Target, an S24 family peptidase from uncultured Alistipes sp.: MTQDKQNNWQRLEAVISWANMSINYFARHIGLPRGENLYQIRRGNNGISKDVAHRVVTRFPEISESWLLTGDGHMFANENLRGAQIPFFRLDVERFATQTLKLTPDELIVFPSVADCDMAMLYSSDAMTPRIPAGSIVFLKQIDPATIIPGEEYVISTGNVITLRRVRSAGDDKWRLESYNQERYDDWEMPRKEVLQAWRICGRMVLNS

Starting minibinder: MSISVVFRFPGRNIIISRVLAPSYERVGPDRYTLRLELEDERGRVYTLELPLSREQLRAMLEIVAEQ

A model of the two together, with the target as the first chain:
Amino acid sequence: MTQDKQNNWQRLEAVISWANMSINYFARHIGLPRGENLYQIRRGNNGISKDVAHRVVTRFPEISESWLLTGDGHMFANENLRGAQIPFFRLDVERFATQTLKLTPDELIVFPSVADCDMAMLYSSDAMTPRIPAGSIVFLKQIDPATIIPGEEYVISTGNVITLRRVRSAGDDKWRLESYNQERYDDWEMPRKEVLQAWRICGRMVLNS
Amino acid sequence: MSISVVFRFPGRNIIISRVLAPSYERVGPDRYTLRLELEDERGRVYTLELPLSREQLRAMLEIVAEQ
């Protein structure tokens, strides 16, 4: 008895809608030569084959293959994914400040909303090694520069220069920008008033090897 | 045996299939560092590190524990 289950097309359509694609684009994306295979499922002439289901989950591992084939369980392999979409830019954090606000994100990612992040970017410098290695993905939240807490790590922009450093007080009117890689990077002092933008590090991700 | 909370990053190479070995430490007043080891579908392992308040940490641990 399957009266509470979505039929084959309803399940496939849910995936296509969630992916925000046309049927023809979706078909090519999962490696079918054209959309006719999917239209036959829509018409009720065919079910969802194991081959089609495998192609779908290879491209969209979020989708439960068992649910797609049978209708049992939940559409997503993990129904507890709770997150917000944030933009991911492959552009290095230092290049971010030198470009216009017309940046198009390379991807949208789902990230836990409780972490309170605005965006994710690459960090390619070795200035913060070993704590923040080159190749890390850094998750950033723009803040009011007046809220900088001395001793914490920030991305700081002066309009001409952007950098990721630990920020310490250098008297009442200056910041000291410190690297963890002291062998290669000197401390840098700057007037606090020259900070135009600041971002806190709300997360970082690095490949273990 | 493993913790099965999935943080998915759609549309790209880093599709996290498992969350491994969650740990946290207090690093100051109302300041914690949560560390998660994340495994993608190719078996690559990443460390995700989040600076969180106590309230944020509790919420994140609930998400992780729901698996």
């Amino acid at each position: 008895m399957t009266q509470d289950k979505q039929n084959n097309w309803q399940r496939l359509e849910a995936v296509i809608s969630w992916a925000n694609m046309s049927i023809n684009y979706f078909a090519r994306h999962i490696g079918l030569p054209r959309g006719e295979n999917l239209y036959q499922i829509r018409r009720g002439n065919n079910g969802i084959s194991k081959d089609v289901a495998h192609r779908v989950v290879t491209r969209f591992p979020e989708i439960s293959e068992s649910w797609l084939l049978t209708g049992d369980g939940h559409m997503f392999a993990n129904e507890n994914l709770r997150g917000a979409q944030i933009p991911f830019f492959r552009l290095d954090v230092e290049r971010f400040a030198t470009q216009t606000l017309k940046l198009t994100p390379d991807e949208l990612i789902v990230f836990p909303s409780v972490a309170d992040c605005d965006m994710a970017m690459l960090y390619s410098s070795d200035a913060m090694t070993p704590r923040i290695p080159a190749g890390s993905i850094v998750f950033l939240k723009q803040i009011d520069p007046a809220t900088i807490i001395p001793g914490e790590e920030y991305v700081i922009s002066t309009g001409n220069v952007i950098t990721l450093r630990r920020v310490r007080s250098a008297g009442d009117d200056k910041w000291r920008l410190e690297s963890y890689n002291q062998e290669r990077y000197d401390d840098w002092e700057m007037p606090r008033k020259e900070v135009l933008q600041a971002w806190r590090i709300c997360g970082r991700m690095v490949l273990n090897s | 045996m493993s913790i099965s909370v999935v943080f998915r990053f759609p549309g790209r190479n880093i599709i996290i299939s498992r969350v491994l070995a969650p740990s946290y430490e207090r690093v100051g007043p109302d300041r914690y560092t949560l560390r998660l080891e994340l495994e993608d579908e190719r078996g690559r392992v990443y460390t995700l590190e989040l600076p969180l308040s106590r309230e944020q940490l509790r919420a994140m641990l609930e998400i992780v524990a729901e698996q």

All structures and binding effects here are computed, not measured.

## Candidate 1

Does L to F at binder position 52 raise, lower or preserve binding?

Prediction: It lowers it sharply. L52, in strand 4, only grazes target A115. With F52 no reliable complex emerges, perhaps because the ring lacks room.

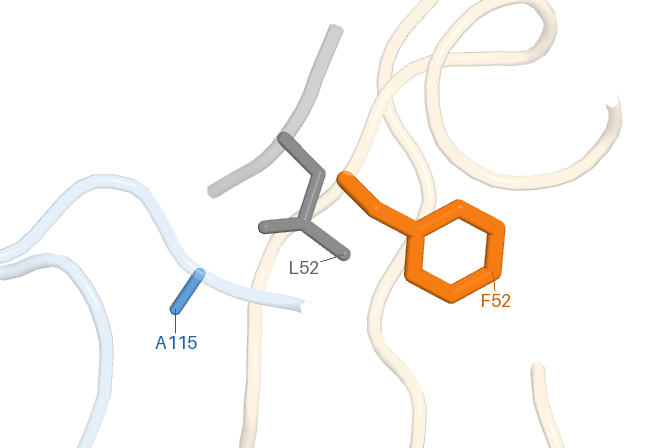
L to F at position 52 near A115, with the old side chain gray, the new one orange and target residues blue. These views use one predicted model apiece and draw its polar contacts as dashes; the text counts only contacts that most of the models share.

## Candidate 2

Is binding gained or reduced with V to D at position 5?

Prediction: Gained, by a wide margin. Loop residue V5 has no lasting contact, whereas D5 forms a salt bridge with target R82 and a backbone hydrogen bond with G83. The binder shifts and R8 pairs with target V110, suggesting the charge helps seat the loop. This becomes the working design.

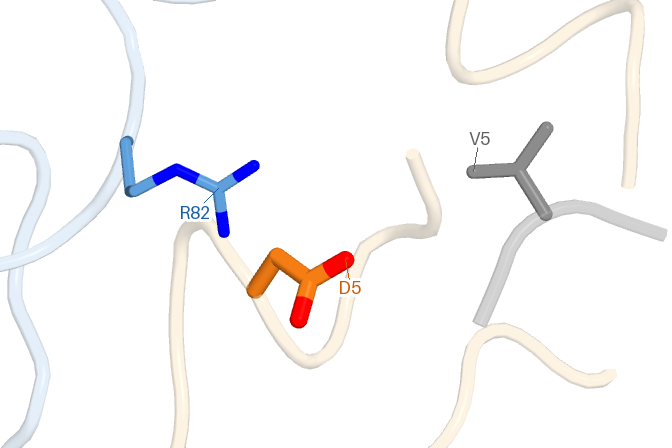
V to D at position 5, with target R82.

## Candidate 3

Do V to M at position 6 and V to L at 45 affect binding?

Prediction: They don't appear to. Loop residue M6 trades packing against target L81 and P112 for R82 and a backbone bond to F111. In strand 4, L45 keeps its backbone bond to target N208. Neither mutation is kept.

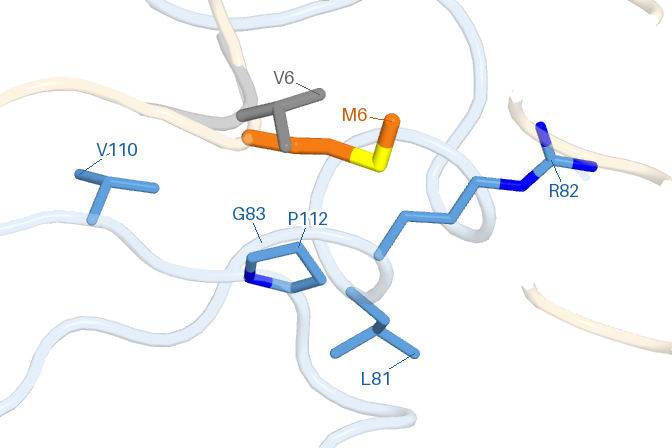
V to M at position 6, near target L81, R82 and P112.

## Candidate 4

Are V to Y at position 6 and Y to W at 46 positive, negative or null for affinity?

Prediction: Positive, most likely. Y6 leaves target L81 but spreads across G83, V110, F111 and P112. In strand 4, W46 adds target V206 to M205 and L207. Larger rings plausibly cover these nonpolar patches better, though neither is tested alone. Both join the working design.

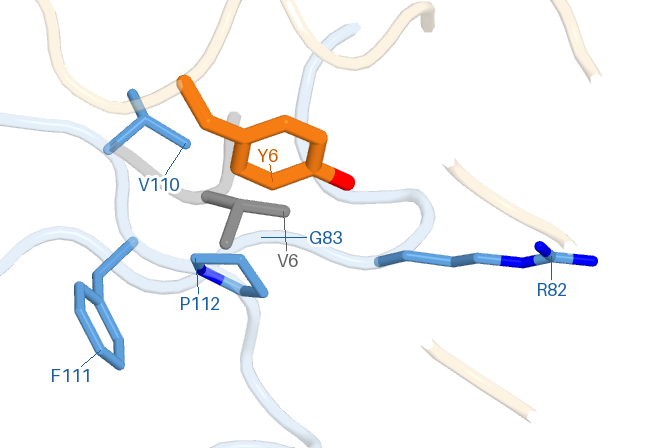
V to Y at position 6, near target V110, F111 and P112.

## Candidate 5

How does R to Q at position 31 affect complex formation?

Prediction: It leaves it essentially unaffected. This strand 3 residue loses its salt bridge to target E152, which apparently contributes little. The working design keeps R31.

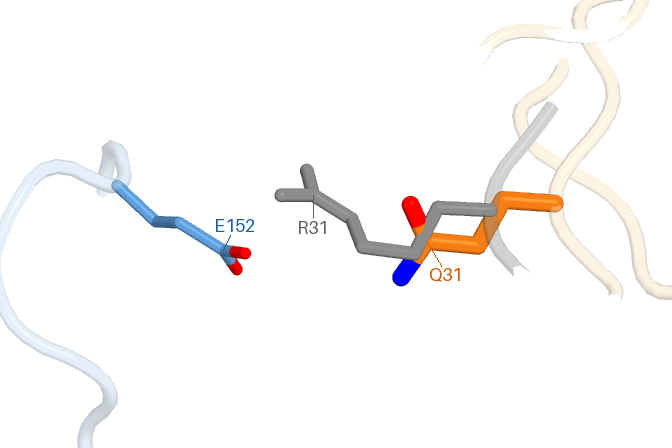
R to Q at position 31, with target E152.

## Candidate 6

Is binding enhanced by Y to Q at position 6 and M to Y at 60?

Prediction: No, greatly diminished. Q6 retains only target P112, and its neighbours F7 and F9 lose target F139 and F88. In helix 1, Y60 adds target L81 to P112 and V114. The loop may miss its ring, or Y60 may displace it. Both are dropped.

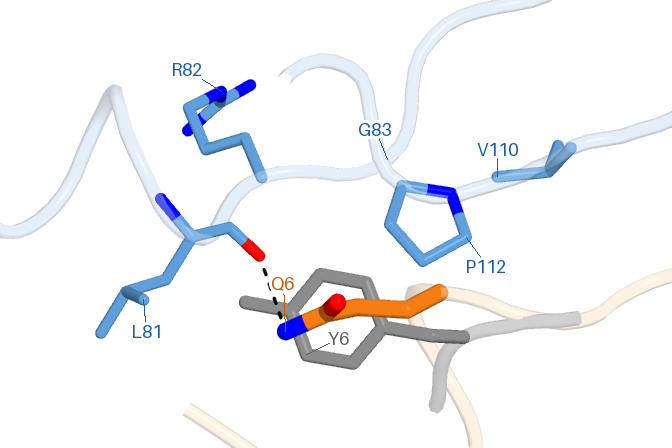
Y to Q at position 6, near target V110 and P112.

## Candidate 7

Does R to N at position 31 raise, lower or preserve binding?

Prediction: It preserves it. Another neutral amide gives up the salt bridge to target E152, again suggesting it is dispensable. R31 stays.

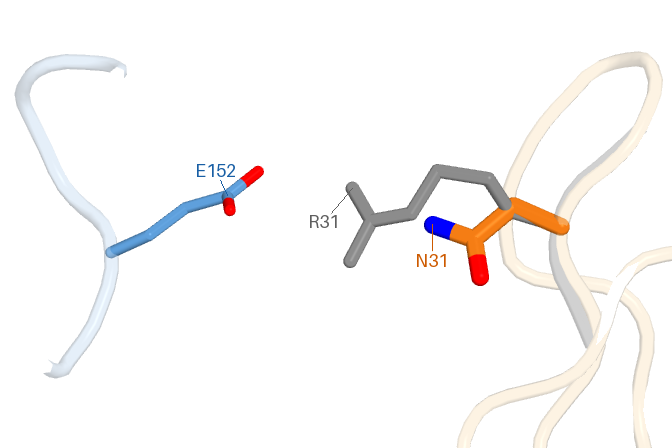
R to N at position 31, with target E152.

## Candidate 8

Is binding gained or reduced with R to M at position 8, L to E at 48, Q to W at 56 and E to W at 66?

Prediction: Severely reduced, with no dependable complex. Beforehand, helix residues Q56 and E66 bond to the target's V114 backbone and R82, respectively. Tryptophan may be too bulky there, or E48 may put charge against the nonpolar target residues F139 and M205. None is kept.

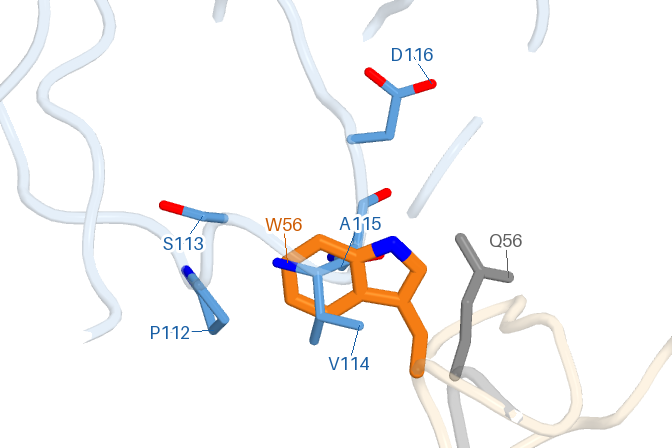
Q to W at position 56, near target V114 and A115.

## Candidate 9

Do D to P at position 5, F to L at 7, E to K at 49 and L to N at 50 affect binding?

Prediction: They seem to: binding weakens greatly and the binder shifts. L7 loses target V110, P112 and F139. K49 loses the salt bridge to target R204, and N50 leaves F111 for S113. Lost packing and charge pairing could both contribute. All are discarded.

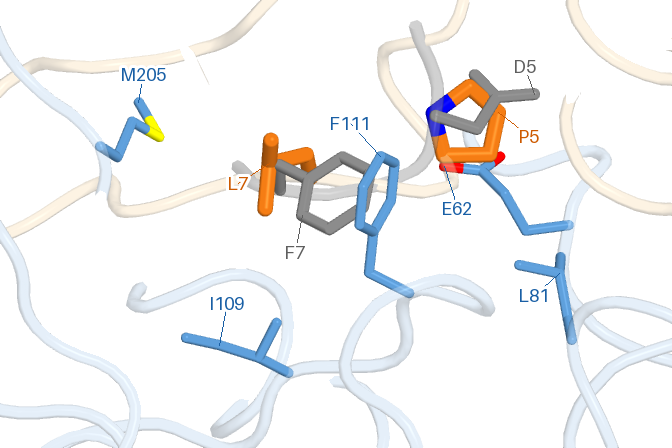
F to L at position 7 and D to P at 5, near target L81, I109 and F111.

## Candidate 10

How do D to N at position 5, F to L at 9, and L to M at both 48 and 50 rate for affinity?

Prediction: Null, most likely. D5 already lacks its earlier salt bridge, so N5 sacrifices little. L9 withdraws from the target patch around I137, F139 and M205, but M48 packs against F111, F139 and M205, perhaps compensating. M50 keeps target F111. The working design stands.

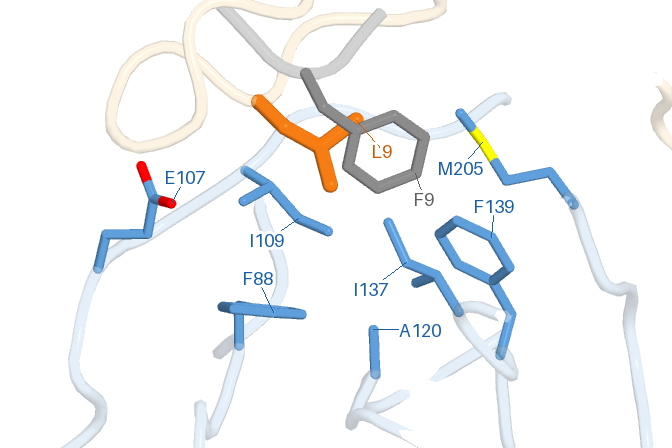
F to L at position 9, near target I109, I137, F139 and M205.

## Candidate 11

How do M to S at position 1, P to D at 51, A to G at 59 and E to R at 62 affect complex formation?

Prediction: They favour it. In strand 4, D51 adds a salt bridge to target R200 and a backbone bond to C202, which proline cannot donate. In the helix, previously idle R62 hydrogen-bonds to target N78 and lies against L81. S1 and G59 touch little. The new bonds may explain the gain, though no mutation is isolated. All enter the working design.

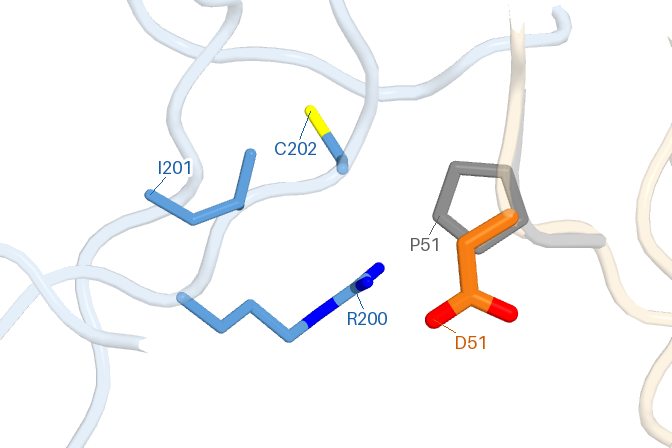
P to D at position 51, with target R200, I201 and C202.

## Candidate 12

Is binding enhanced by E to Y at position 49 and R to Q at 54?

Prediction: No, essentially unaltered. Y49 loses salt bridges to target R131 and R204 but keeps the backbone bond and packing with R204, which may matter more. Helix position 54 makes no stable contact either way. Neither is adopted.

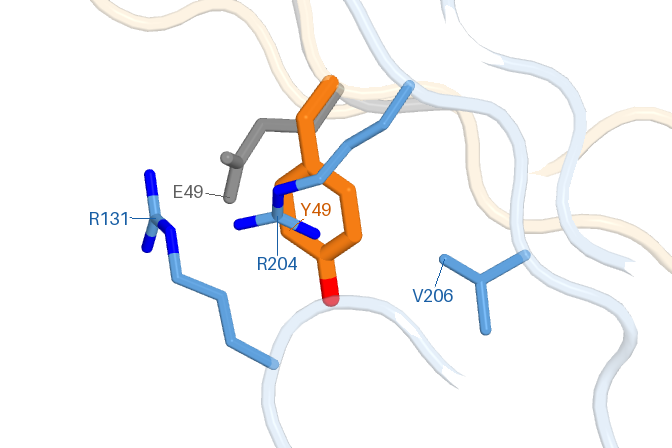
E to Y at position 49, with target R131, R204 and V206.

## Candidate 13

Do P to S at position 10 and R to A at 54 raise, lower or preserve binding?

Prediction: They preserve it. Loop position 10 only brushes target E107 before and after, and 54 remains free, so little seems at stake. The working design is unchanged.

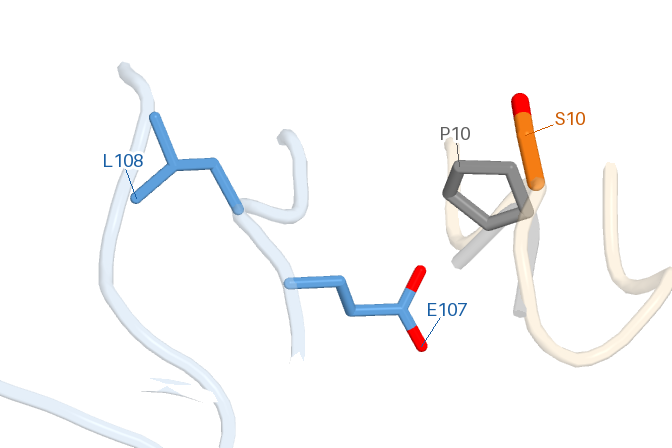
P to S at position 10, with target E107 and L108.

## Candidate 14

Is binding gained or reduced with F to Y at position 7?

Prediction: Reduced. Y7 keeps target F111 and P112 and adds F139 and a backbone bond to V110, but neighbouring Y6 loses L81, R82 and its bond to F111. Accommodating a hydroxyl in this nonpolar site may disturb the loop. F7 stays.

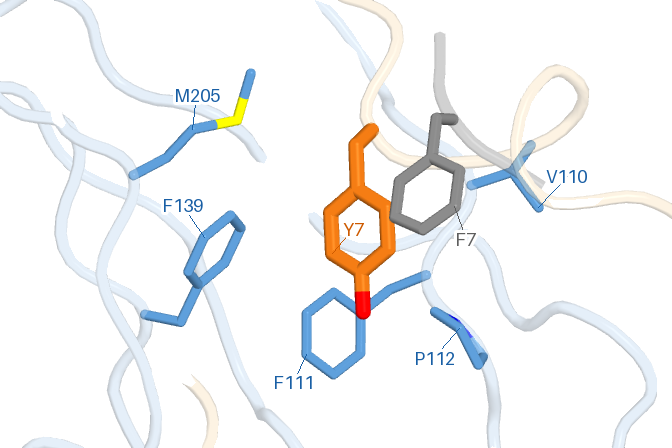
F to Y at position 7, near target F111, P112 and F139.

## Candidate 15

Does I to L at position 63 affect binding?

Prediction: It seems to: binding weakens. Either helix residue rests on target L81, though binder Y6 loses target P112 in the variant. The contacts offer no clear explanation. I63 stays.

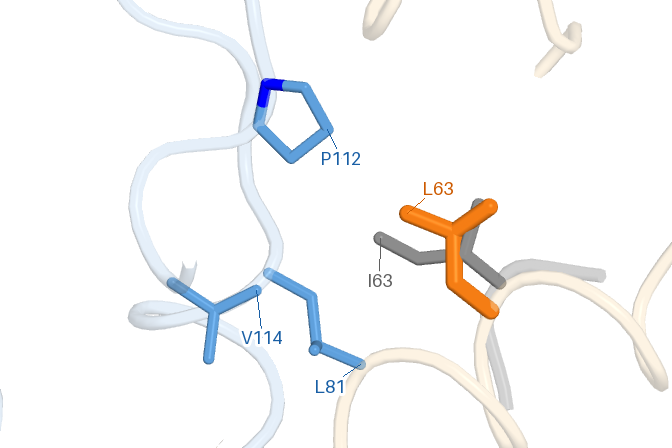
I to L at position 63, near target L81, P112 and V114.

## Candidate 16

How do Y to R at position 6, R to H at 8, F to P at 9 and R to K at 62 rate for affinity?

Prediction: Strongly negative, most likely. Binder positions 6 to 9 lose their hold around target I109 to P112, K62 loses target N78 and L81, and the binder shifts. Removing both rings while proline restricts the backbone plausibly dislodges the loop. None is retained.

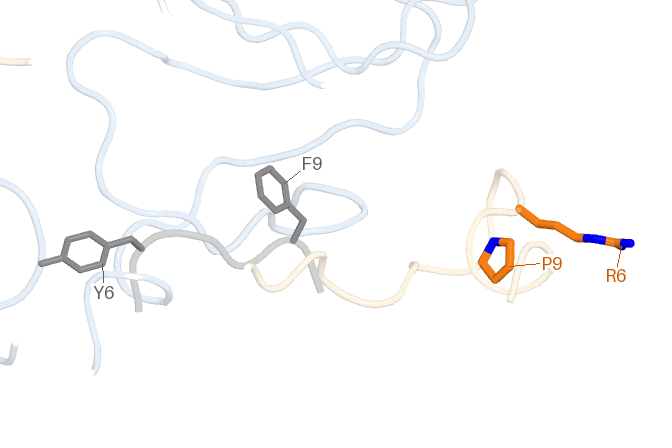
Y to R at position 6 and F to P at 9.

## Candidate 17

How do L to E at position 50 and D to V at 51 affect complex formation?

Prediction: They strongly disfavour it. E50 gives up packing against target F111, and V51 keeps the backbone bond to C202 but loses the R200 salt bridge. Each side chain seems mismatched to its site. Both are dropped.

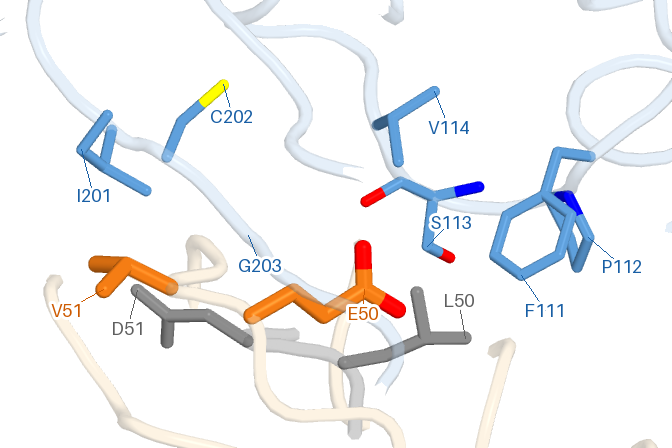
L to E at position 50 and D to V at 51, near target F111 and C202.

## What the predictions favour

The best design is candidate 11, predicted to bind far better than the start, with a confidently modelled interface. It carries the mutations of candidates 2, 4 and 11.

Final sequence: SSISDYFRFPGRNIIISRVLAPSYERVGPDRYTLRLELEDERGRVWTLELDLSREQLRGMLRIVAEQ

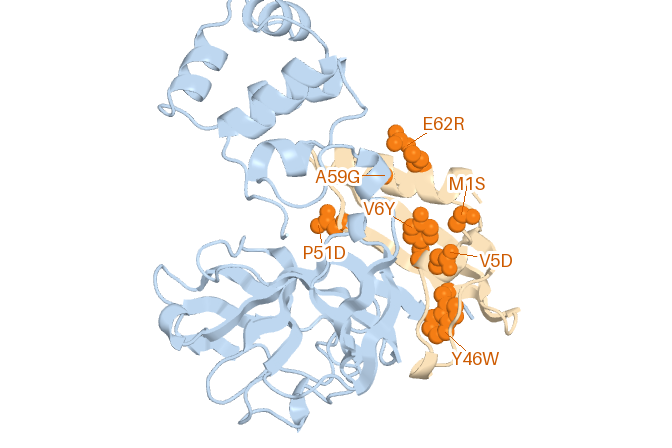
The final complex, with the target pale blue, the binder pale orange and mutated side chains as orange spheres.

The predictions favour a binder whose strand 4 pairs backbones with target C202, R204, V206 and N208. Along it, they favour W46 over target M205 to L207, L or M at 48 and 50 against F111, and D51 facing R200.

In the loop, they favour aromatic Y6 beside target L81 and P112, F7 against F111, and a nonpolar residue at 9 near F139. D5 helps early, although its salt bridge does not persist. In the helix, Q56 and M60 meet target V114, while R62 and I63 meet L81.

Binder positions 10, 31 and 54 appear tolerant, and 49 accepts tyrosine. The clearest mutations to avoid are F52, Y7 and L63, each predicted to weaken binding alone. Polar or charged residues at 6, 48 and 50 also look unfavourable, though they are only tested alongside other mutations.